Nanobody variants against ribosomal protein uL30

The target is large ribosomal subunit protein uL30 from Thermoplasma volcanium.

Target sequence: MLAVIRIRGRTGIKQDIEDTAHLLRLNRINHLVLLQEDAVTKGMLQKVKDYVTWGEIDVDTLEVLLKNRCLFKGRRKLTEEELKDVTGFGSYRDLAKALVDGKIKFSEINDVVPVIRLNPPYKGYEAIKTSYRNGGSAGYRGKDINNLIRRMIIPGVDLNGQREN

Starting nanobody, numbered sequentially along the chain: AVQLQASGGGFVQPGGSLRLSCAASGFTISNYNMGWFRQAPGKEREFVSAIGASGSTTYYADSVKGRFTISRDNSKNTVYLQMNSLRAEDTATYYCAAWDPDSDDPDWGKEYWGQGTQVTVSS

Structure prediction before any mutation:
Amino acid sequence: MLAVIRIRGRTGIKQDIEDTAHLLRLNRINHLVLLQEDAVTKGMLQKVKDYVTWGEIDVDTLEVLLKNRCLFKGRRKLTEEELKDVTGFGSYRDLAKALVDGKIKFSEINDVVPVIRLNPPYKGYEAIKTSYRNGGSAGYRGKDINNLIRRMIIPGVDLNGQREN
Amino acid sequence: AVQLQASGGGFVQPGGSLRLSCAASGFTISNYNMGWFRQAPGKEREFVSAIGASGSTTYYADSVKGRFTISRDNSKNTVYLQMNSLRAEDTATYYCAAWDPDSDDPDWGKEYWGQGTQVTVSS
Repeated sequence: MLAVIRIRGRTGIKQDIEDTAHLLRLNRINHLVLLQEDAVTKGMLQKVKDYVTWGEIDVDTLEVLLKNRCLFKGRRKLTEEELKDVTGFGSYRDLAKALVDGKIKFSEINDVVPVIRLNPPYKGYEAIKTSYRNGGSAGYRGKDINNLIRRMIIPGVDLNGQREN
Repeated sequence: AVQLQASGGGFVQPGGSLRLSCAASGFTISNYNMGWFRQAPGKEREFVSAIGASGSTTYYADSVKGRFTISRDNSKNTVYLQMNSLRAEDTATYYCAAWDPDSDDPDWGKEYWGQGTQVTVSS
């Protein structure tokens, strides 16, 4: 499962790139979407690669993300009892495992808001106009996406300093 | 009331063609991304095609690329799917969808879905 974050706005963007970002539901800076890996998704990510960053989200990060930032219809967070009624999973951890394993699609969860709004990352992005490979922020970052997400869940907080304790 | 009404489905032999239409009412599609999805019995709903709000950017699932063409006509508030060279595996209920790229509202995940139109490809 890929997590994709928009890191740059609309200034100077080519129409086909902006169209592709909108097709992915990435309309604002710091919005995150969860995508299944397939040929179409890979093509879309290549089109928008200078405006987003992405990588493989792990279960631990996805659990924390869903607990804190996932909303349902009416701008509501669900309790774990309500989550069981909607999804059949008794916890956000079990839901996160099912999502990473590809057993369900995030956008198809009943009443879910299919885009997750994040805060600006604690201490900012590296450099939004340079690729991750070259020391910037844009494009594929593999499992390092998890470290970035953990700086964006709570305003001004870096959750990477928290361990399983 | 907001509605997407999908139509144009039917029974067709392999190699045949159909044109699906999806007419919107209660909103205008001009600022919306539009797409087609399909679901066969006992299977998950799958992406077929999408067209951006500008009308110039399109995507297709690999299984339909080269055979299906998505288009939109904002003056008729309608999106189309031209399906050529149909195969038995294209048999499904076809749904059109719209999603707003510009909403700030936490409910911006507003997806409008049509009720679907059945496409059956069989000899």

Every structure and outcome here is a computed prediction, not a laboratory measurement.

In the starting binder, the first reference, Ser56 of CDR2 hydrogen-bonds to target Asp19. Is Ser56→Arg predicted to help or harm binding?

Result: It helps greatly, and this variant becomes the reference. Arg56 gives up the hydrogen bond and lies against target Gln15, which binder Ser54 stops touching. A long, positive side chain may suit this acidic stretch of helix, although no salt bridge appears.

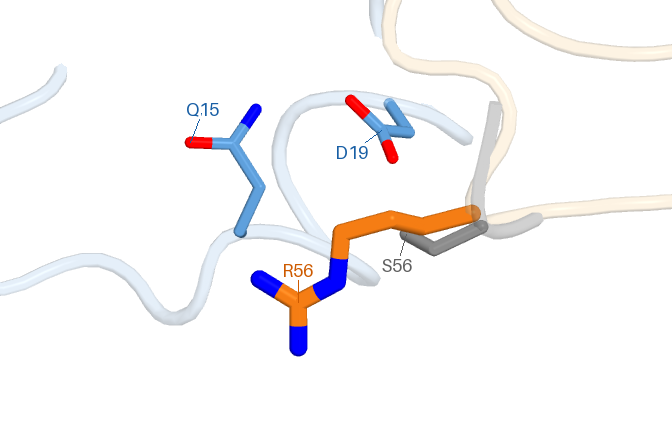
Ser56→Arg near Gln15 and Asp19, with the old side chain gray, the new one orange and target residues blue. Dashes in these pictures mark polar contacts in a single prediction; only those that persist from model to model count as bonds in the text.

Binder Thr57 rests on target Asp19 and hydrogen-bonds to it. Is the Thr57→Leu variant modelled as a stronger binder than the reference, or a weaker one?

Result: A much weaker one, with no reliable placement on the target. Leucine lacks the hydroxyl and is probably too large to sit so close to the helix.

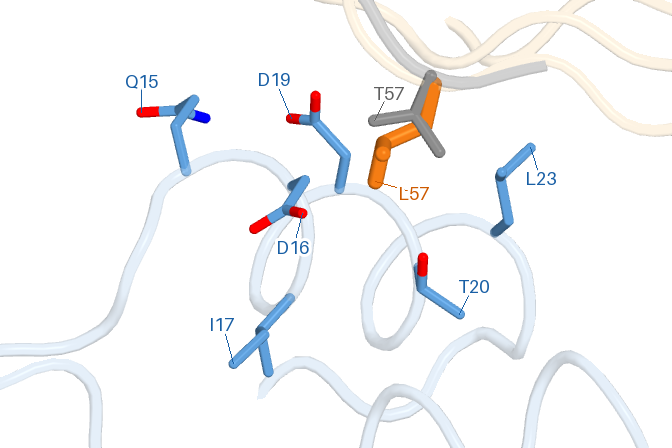
Thr57→Leu overlaid on the reference pose, near target Asp19 and Thr20.

Tyr59 in CDR2 hydrogen-bonds to target Thr20 and packs against Thr20, Leu23, Val40 and Met44. Is Tyr59→Met expected to be affinity-enhancing, affinity-reducing or affinity-neutral?

Result: Strongly affinity-reducing, and the binding geometry becomes uncertain. Methionine is hydrophobic, but this patch seems to need the ring, its hydroxyl or both.

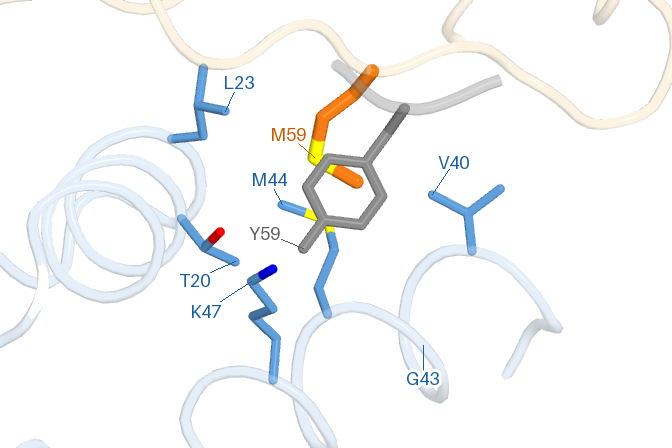
Tyr59→Met among target Thr20, Leu23, Val40 and Met44.

Asp100 in CDR3 lies against target His22 and Arg25. Following Asp100→His, how does predicted binding compare with the reference?

Result: It is worse. His100 makes no consistent contact, and binder Tyr59 loses target Val40, though binder Pro101 gains target His22. The ring may be too bulky for this part of the loop.

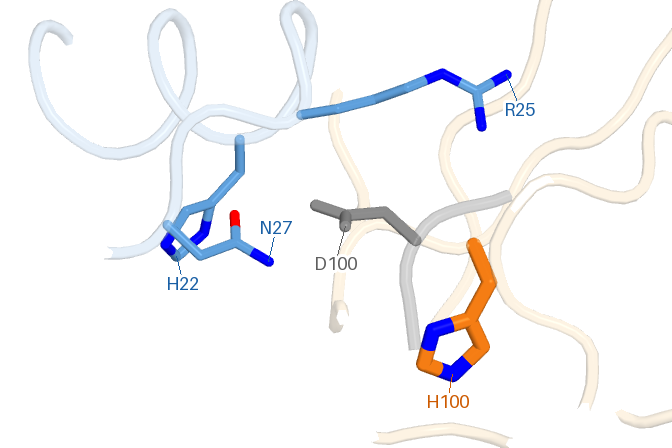
Asp100→His near target His22, Arg25 and Asn27.

Gly52 in CDR2 grazes target Leu23, while binder Asp100 meets target His22 and Arg25. Does Gly52→Phe/Asp100→Thr help or harm predicted binding?

Result: It harms it severely, leaving no dependable pose. Phenylalanine could crowd the target helix, but the effects of the two mutations cannot be separated.

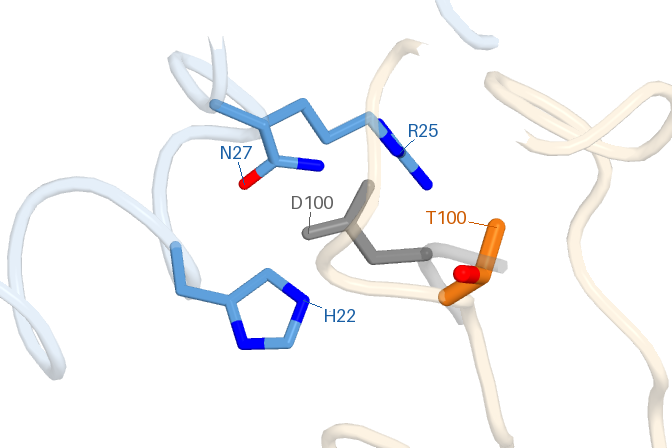
Asp100→Thr overlaid on the reference pose, near target His22 and Arg25.

Asn33 in CDR1 hydrogen-bonds to the backbone of target His22 and touches Leu23. Should Asn33→Phe be expected to give a stronger binder or a weaker one?

Result: A far weaker one, which cannot be placed with confidence. Phenylalanine cannot make that hydrogen bond and probably lacks room beside the target backbone.

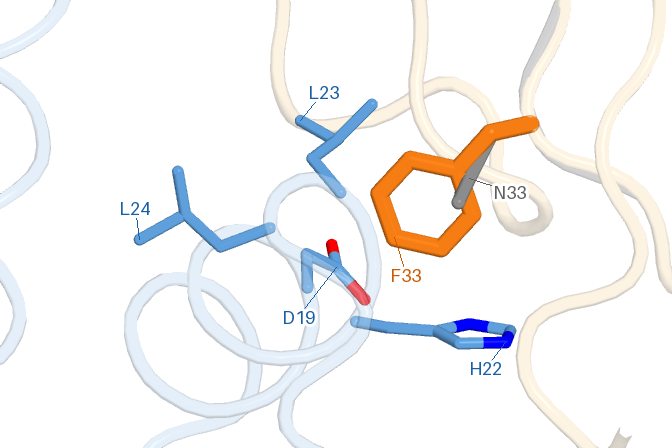
Asn33→Phe overlaid on the reference pose, near target His22 and Leu23.

Trp108 in CDR3 covers target Val113 and Val115. Is Trp108→Ile predicted to enhance affinity, reduce it or be neutral?

Result: Roughly neutral, so the reference stays. Ile108 has no stable partner, and the binder also loses Tyr59's contact with target Val40 and Asp100's with target Arg25. The tryptophan's packing apparently adds little.

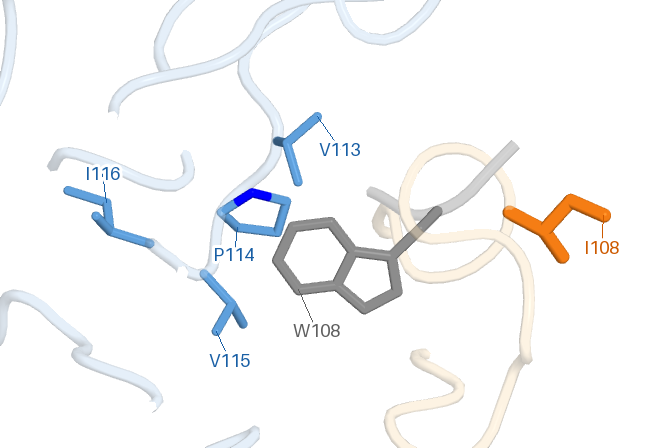
Trp108→Ile beside target Val113 and Val115.

Binder Arg56 lies along target Gln15. Following Arg56→Pro, how does modelled binding compare with the reference?

Result: It is far worse, and no clear pose emerges. Proline removes the long, charged side chain and restricts the backbone, which may distort CDR2.

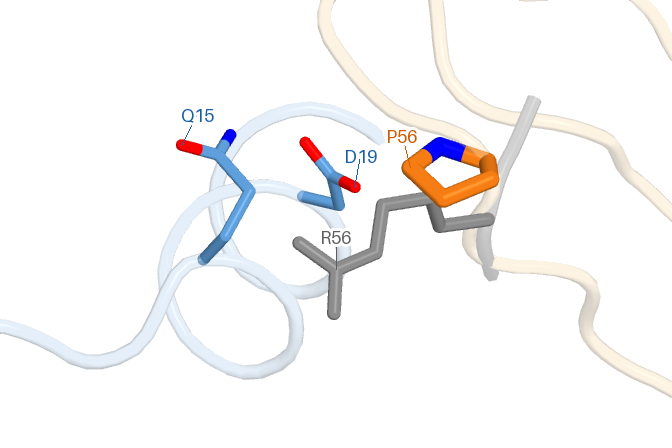
Arg56→Pro near target Gln15 and Asp19.

Binder Gly52 has only a glancing contact with target Leu23. Is Gly52→Ala predicted to help or harm binding?

Result: It helps, and is carried forward. Ala52 nestles against target Asp19 and Leu23, although binder Tyr59 loses target Val40. The methyl group probably fills a small gap against the helix.

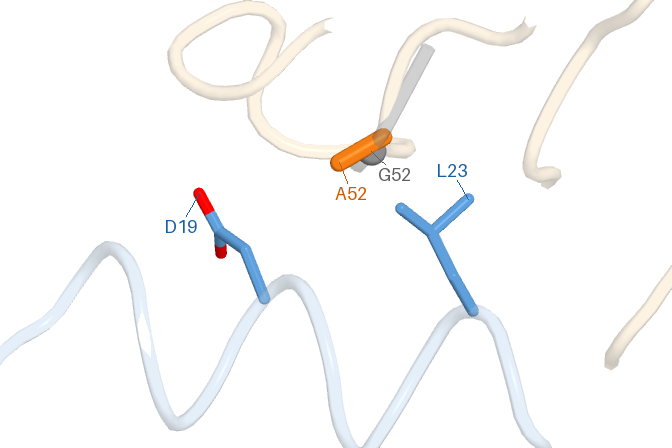
Gly52→Ala beside target Asp19 and Leu23.

Binder Asn33 bonds to the target's His22 backbone and touches Leu23, while binder Trp108 now meets target Arg75 and Val113. Is Asn33→Ala/Trp108→Ile modelled as a stronger binder or a weaker one?

Result: A weaker one. Ala33 only brushes target Leu23 and Ile108 holds no contact, though binder Pro106 reaches target Val113. Since Trp108→Ile alone was neutral on the previous reference, losing Asn33 is the likelier cause.

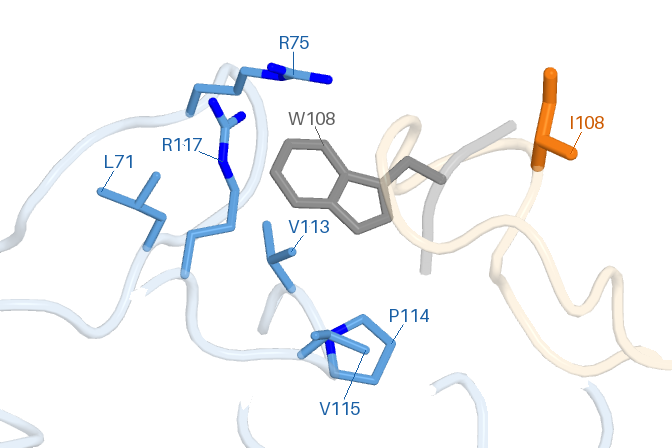
Trp108→Ile near target Arg75 and Val113.

Ser103 in CDR3 touches target Val115. Is Ser103→Asp computed to be affinity-enhancing, affinity-reducing or affinity-neutral?

Result: About neutral, and it is not kept. Asp103 forms a salt bridge with target Arg28 and binder Trp108 gains target Arg117, but binder Asp104 loses its backbone hydrogen bond to target Arg75. These changes may cancel.

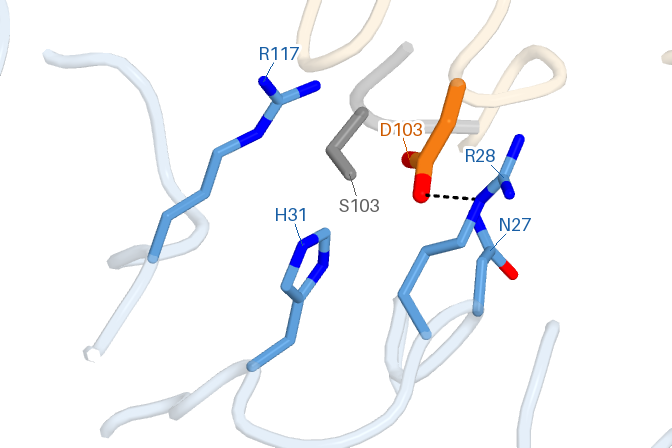
Ser103→Asp near target Arg28 and Arg117, with the old binder overlaid on the new pose.

Binder Tyr59 hydrogen-bonds to target Thr20 and lies across Thr20, Leu23 and Met44. Following Tyr59→Arg, how is the variant expected to bind?

Result: Much worse than the reference, with no trustworthy pose. A flexible, charged side chain is probably a poor match for this largely hydrophobic patch.

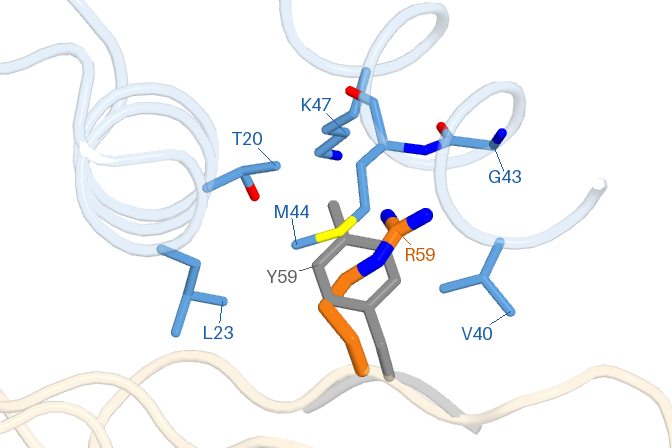
Tyr59→Arg among target Thr20, Leu23 and Met44.

Binder Tyr59 covers that same patch, while Asp102 in CDR3 skims target Asn27 and Arg28. Does Tyr59→Arg/Asp102→Ala help or harm modelled binding?

Result: It harms it greatly. Arg59 retains only target Met44, and Ala102 has no lasting contact. New contacts from binder Arg45 to target Lys105 and binder Trp108 to target His31 do not compensate. Judging by the single mutation, Tyr59→Arg could explain the drop.

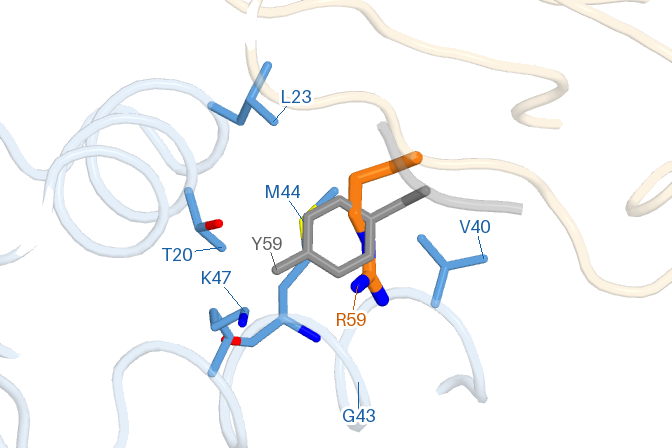
Tyr59→Arg in the double variant, near target Thr20, Leu23 and Met44.

Binder Asp100 now hydrogen-bonds to target His22 and leans on His22 and Arg25. Is Asp100→Gly predicted to give a stronger binder or a weaker one?

Result: A stronger one, which becomes the reference. Gly100 has no steady contact itself, but binder Asp105 gains a backbone hydrogen bond to target Arg75, and binder Glu111 packs against target Arg25. Removing the side chain may let CDR3 settle more favorably.

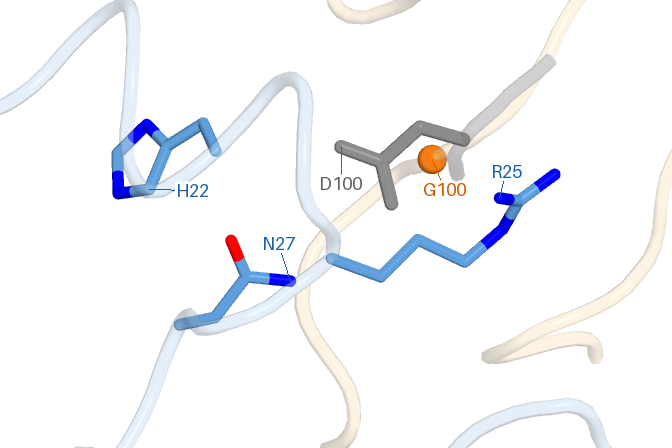
Asp100→Gly near target His22, Arg25 and Asn27.

In CDR3, Ser103 makes a backbone hydrogen bond to target Arg117, and Gly109 scarcely reaches target Pro114. Is Ser103→Pro/Gly109→Val expected to enhance affinity, reduce it or be neutral?

Result: To enhance it, and both mutations are kept. Val109 sits against target Arg25, where binder Glu111 loses its packing, while Pro103 has no regular partner. Binder Asp102 switches its salt bridge from target Arg28 to Arg75, and binder Asp105 trades its backbone bond to Arg75 for a salt bridge. Framework Arg45 gains a backbone hydrogen bond to target Lys105. Added packing or a stiffer loop may be responsible, but neither mutation is tested alone.

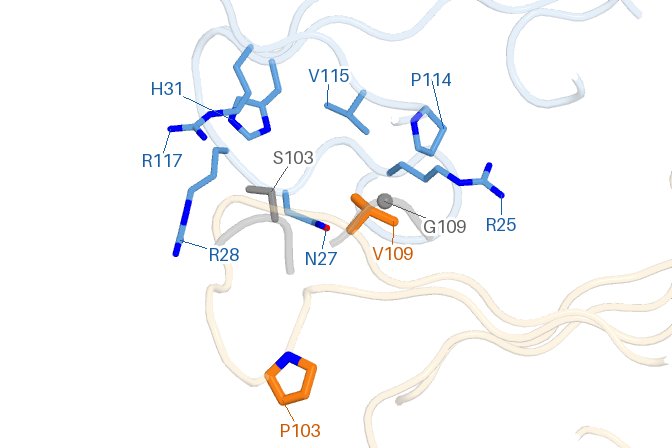
Ser103→Pro/Gly109→Val near target Arg25, Pro114 and Arg117.

Trp99 in CDR3 hydrogen-bonds to the backbone of target Leu23 and rests against Arg25. Following Trp99→Gln, how does computed binding compare with the reference?

Result: It is worse. Gln99 only grazes target His22, Leu23 and Arg25. Binder Asn33 and Arg45 lose their hydrogen bonds to the target, and binder Ala52 loses target Leu23, suggesting that the rigid indole steadies the wider interface.

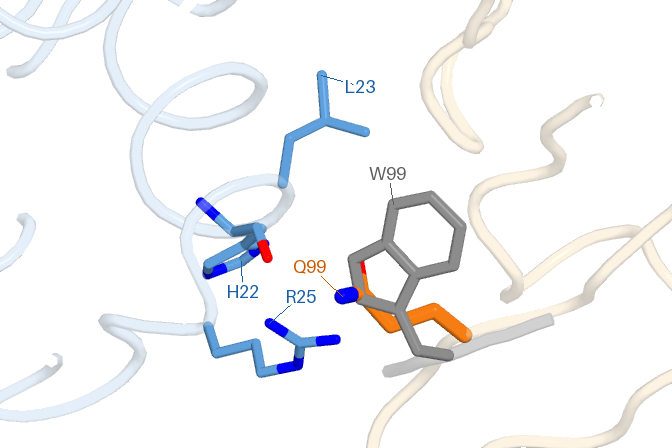
Trp99→Gln beside target His22, Leu23 and Arg25.

Binder Trp108 now contacts target Leu71, Arg75, Val113 and Arg117. Does Trp108→Gln help or harm predicted binding?

Result: Neither, really, so tryptophan stays. Gln108 still touches target Arg75 and Val113. Binder Asp105 gains packing against Arg75 as binder Asp102 loses its salt bridge there. Again, the large ring seems dispensable.

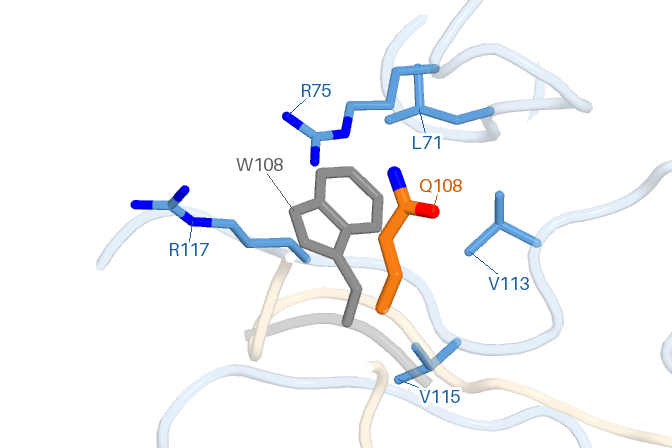
Trp108→Gln among target Leu71, Arg75, Val113 and Arg117.

Pro106 in CDR3 lightly touches target Arg28. Is Pro106→Tyr modelled as a stronger binder than the reference, or a weaker one?

Result: Neither; it is about equivalent and is not kept. Tyr106 hydrogen-bonds to target His22 and packs against Asn27 and Arg28, while binder Val109 shifts from target Arg25 to Pro114. That rearrangement may offset the new contacts.

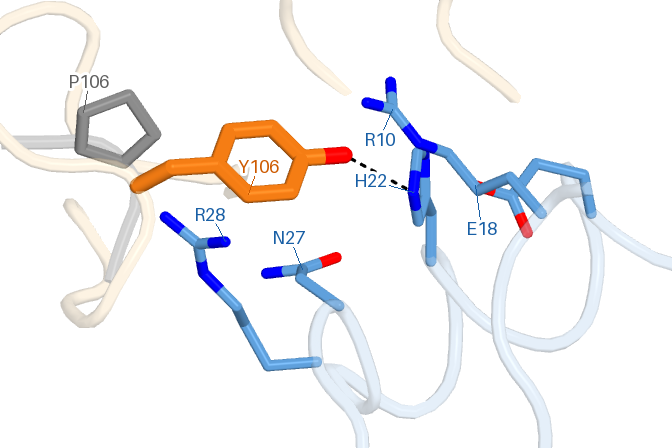
Pro106→Tyr near target His22, Asn27 and Arg28.

The best design overall carries Gly52→Ala/Ser56→Arg/Asp100→Gly/Ser103→Pro/Gly109→Val. It is predicted to bind far better than the start, with a confidently modelled interface.

Final sequence: AVQLQASGGGFVQPGGSLRLSCAASGFTISNYNMGWFRQAPGKEREFVSAIAASGRTTYYADSVKGRFTISRDNSKNTVYLQMNSLRAEDTATYYCAAWGPDPDDPDWVKEYWGQGTQVTVSS

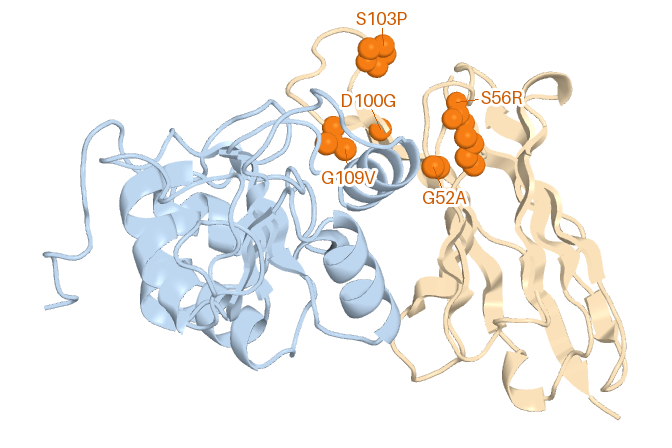
The final complex, with the target pale blue, the binder pale orange and side chains that differ from the start as orange spheres.

What does this target want from a binder? The predictions favor a close fit to its helix from Gln15 to Leu23, held by hydrogen bonds and packing from binder Asn33, Thr57, Tyr59 and Trp99. Every variant that replaces one of these fares worse, pointing to compact polar side chains at 33 and 57 and hydrogen-bonding aromatics at 59 and 99. Nearby, the binder does best with a small alanine at 52 and a long, positive arginine at 56.

In CDR3, the predictions favor glycine at 100 and the Pro103/Val109 pair, with binder Asp102, Asp105, Asp107 and Glu111 facing the target's loop arginines at 25, 28, 75 and 117. Binder positions 106 and 108 tolerate the replacements tried, without gain. The predictions argue against proline at 56, histidine at 100 and possibly a bulky ring at 52, and against giving up the hydrogen bonds at 33, 57 or 59 for purely hydrophobic side chains.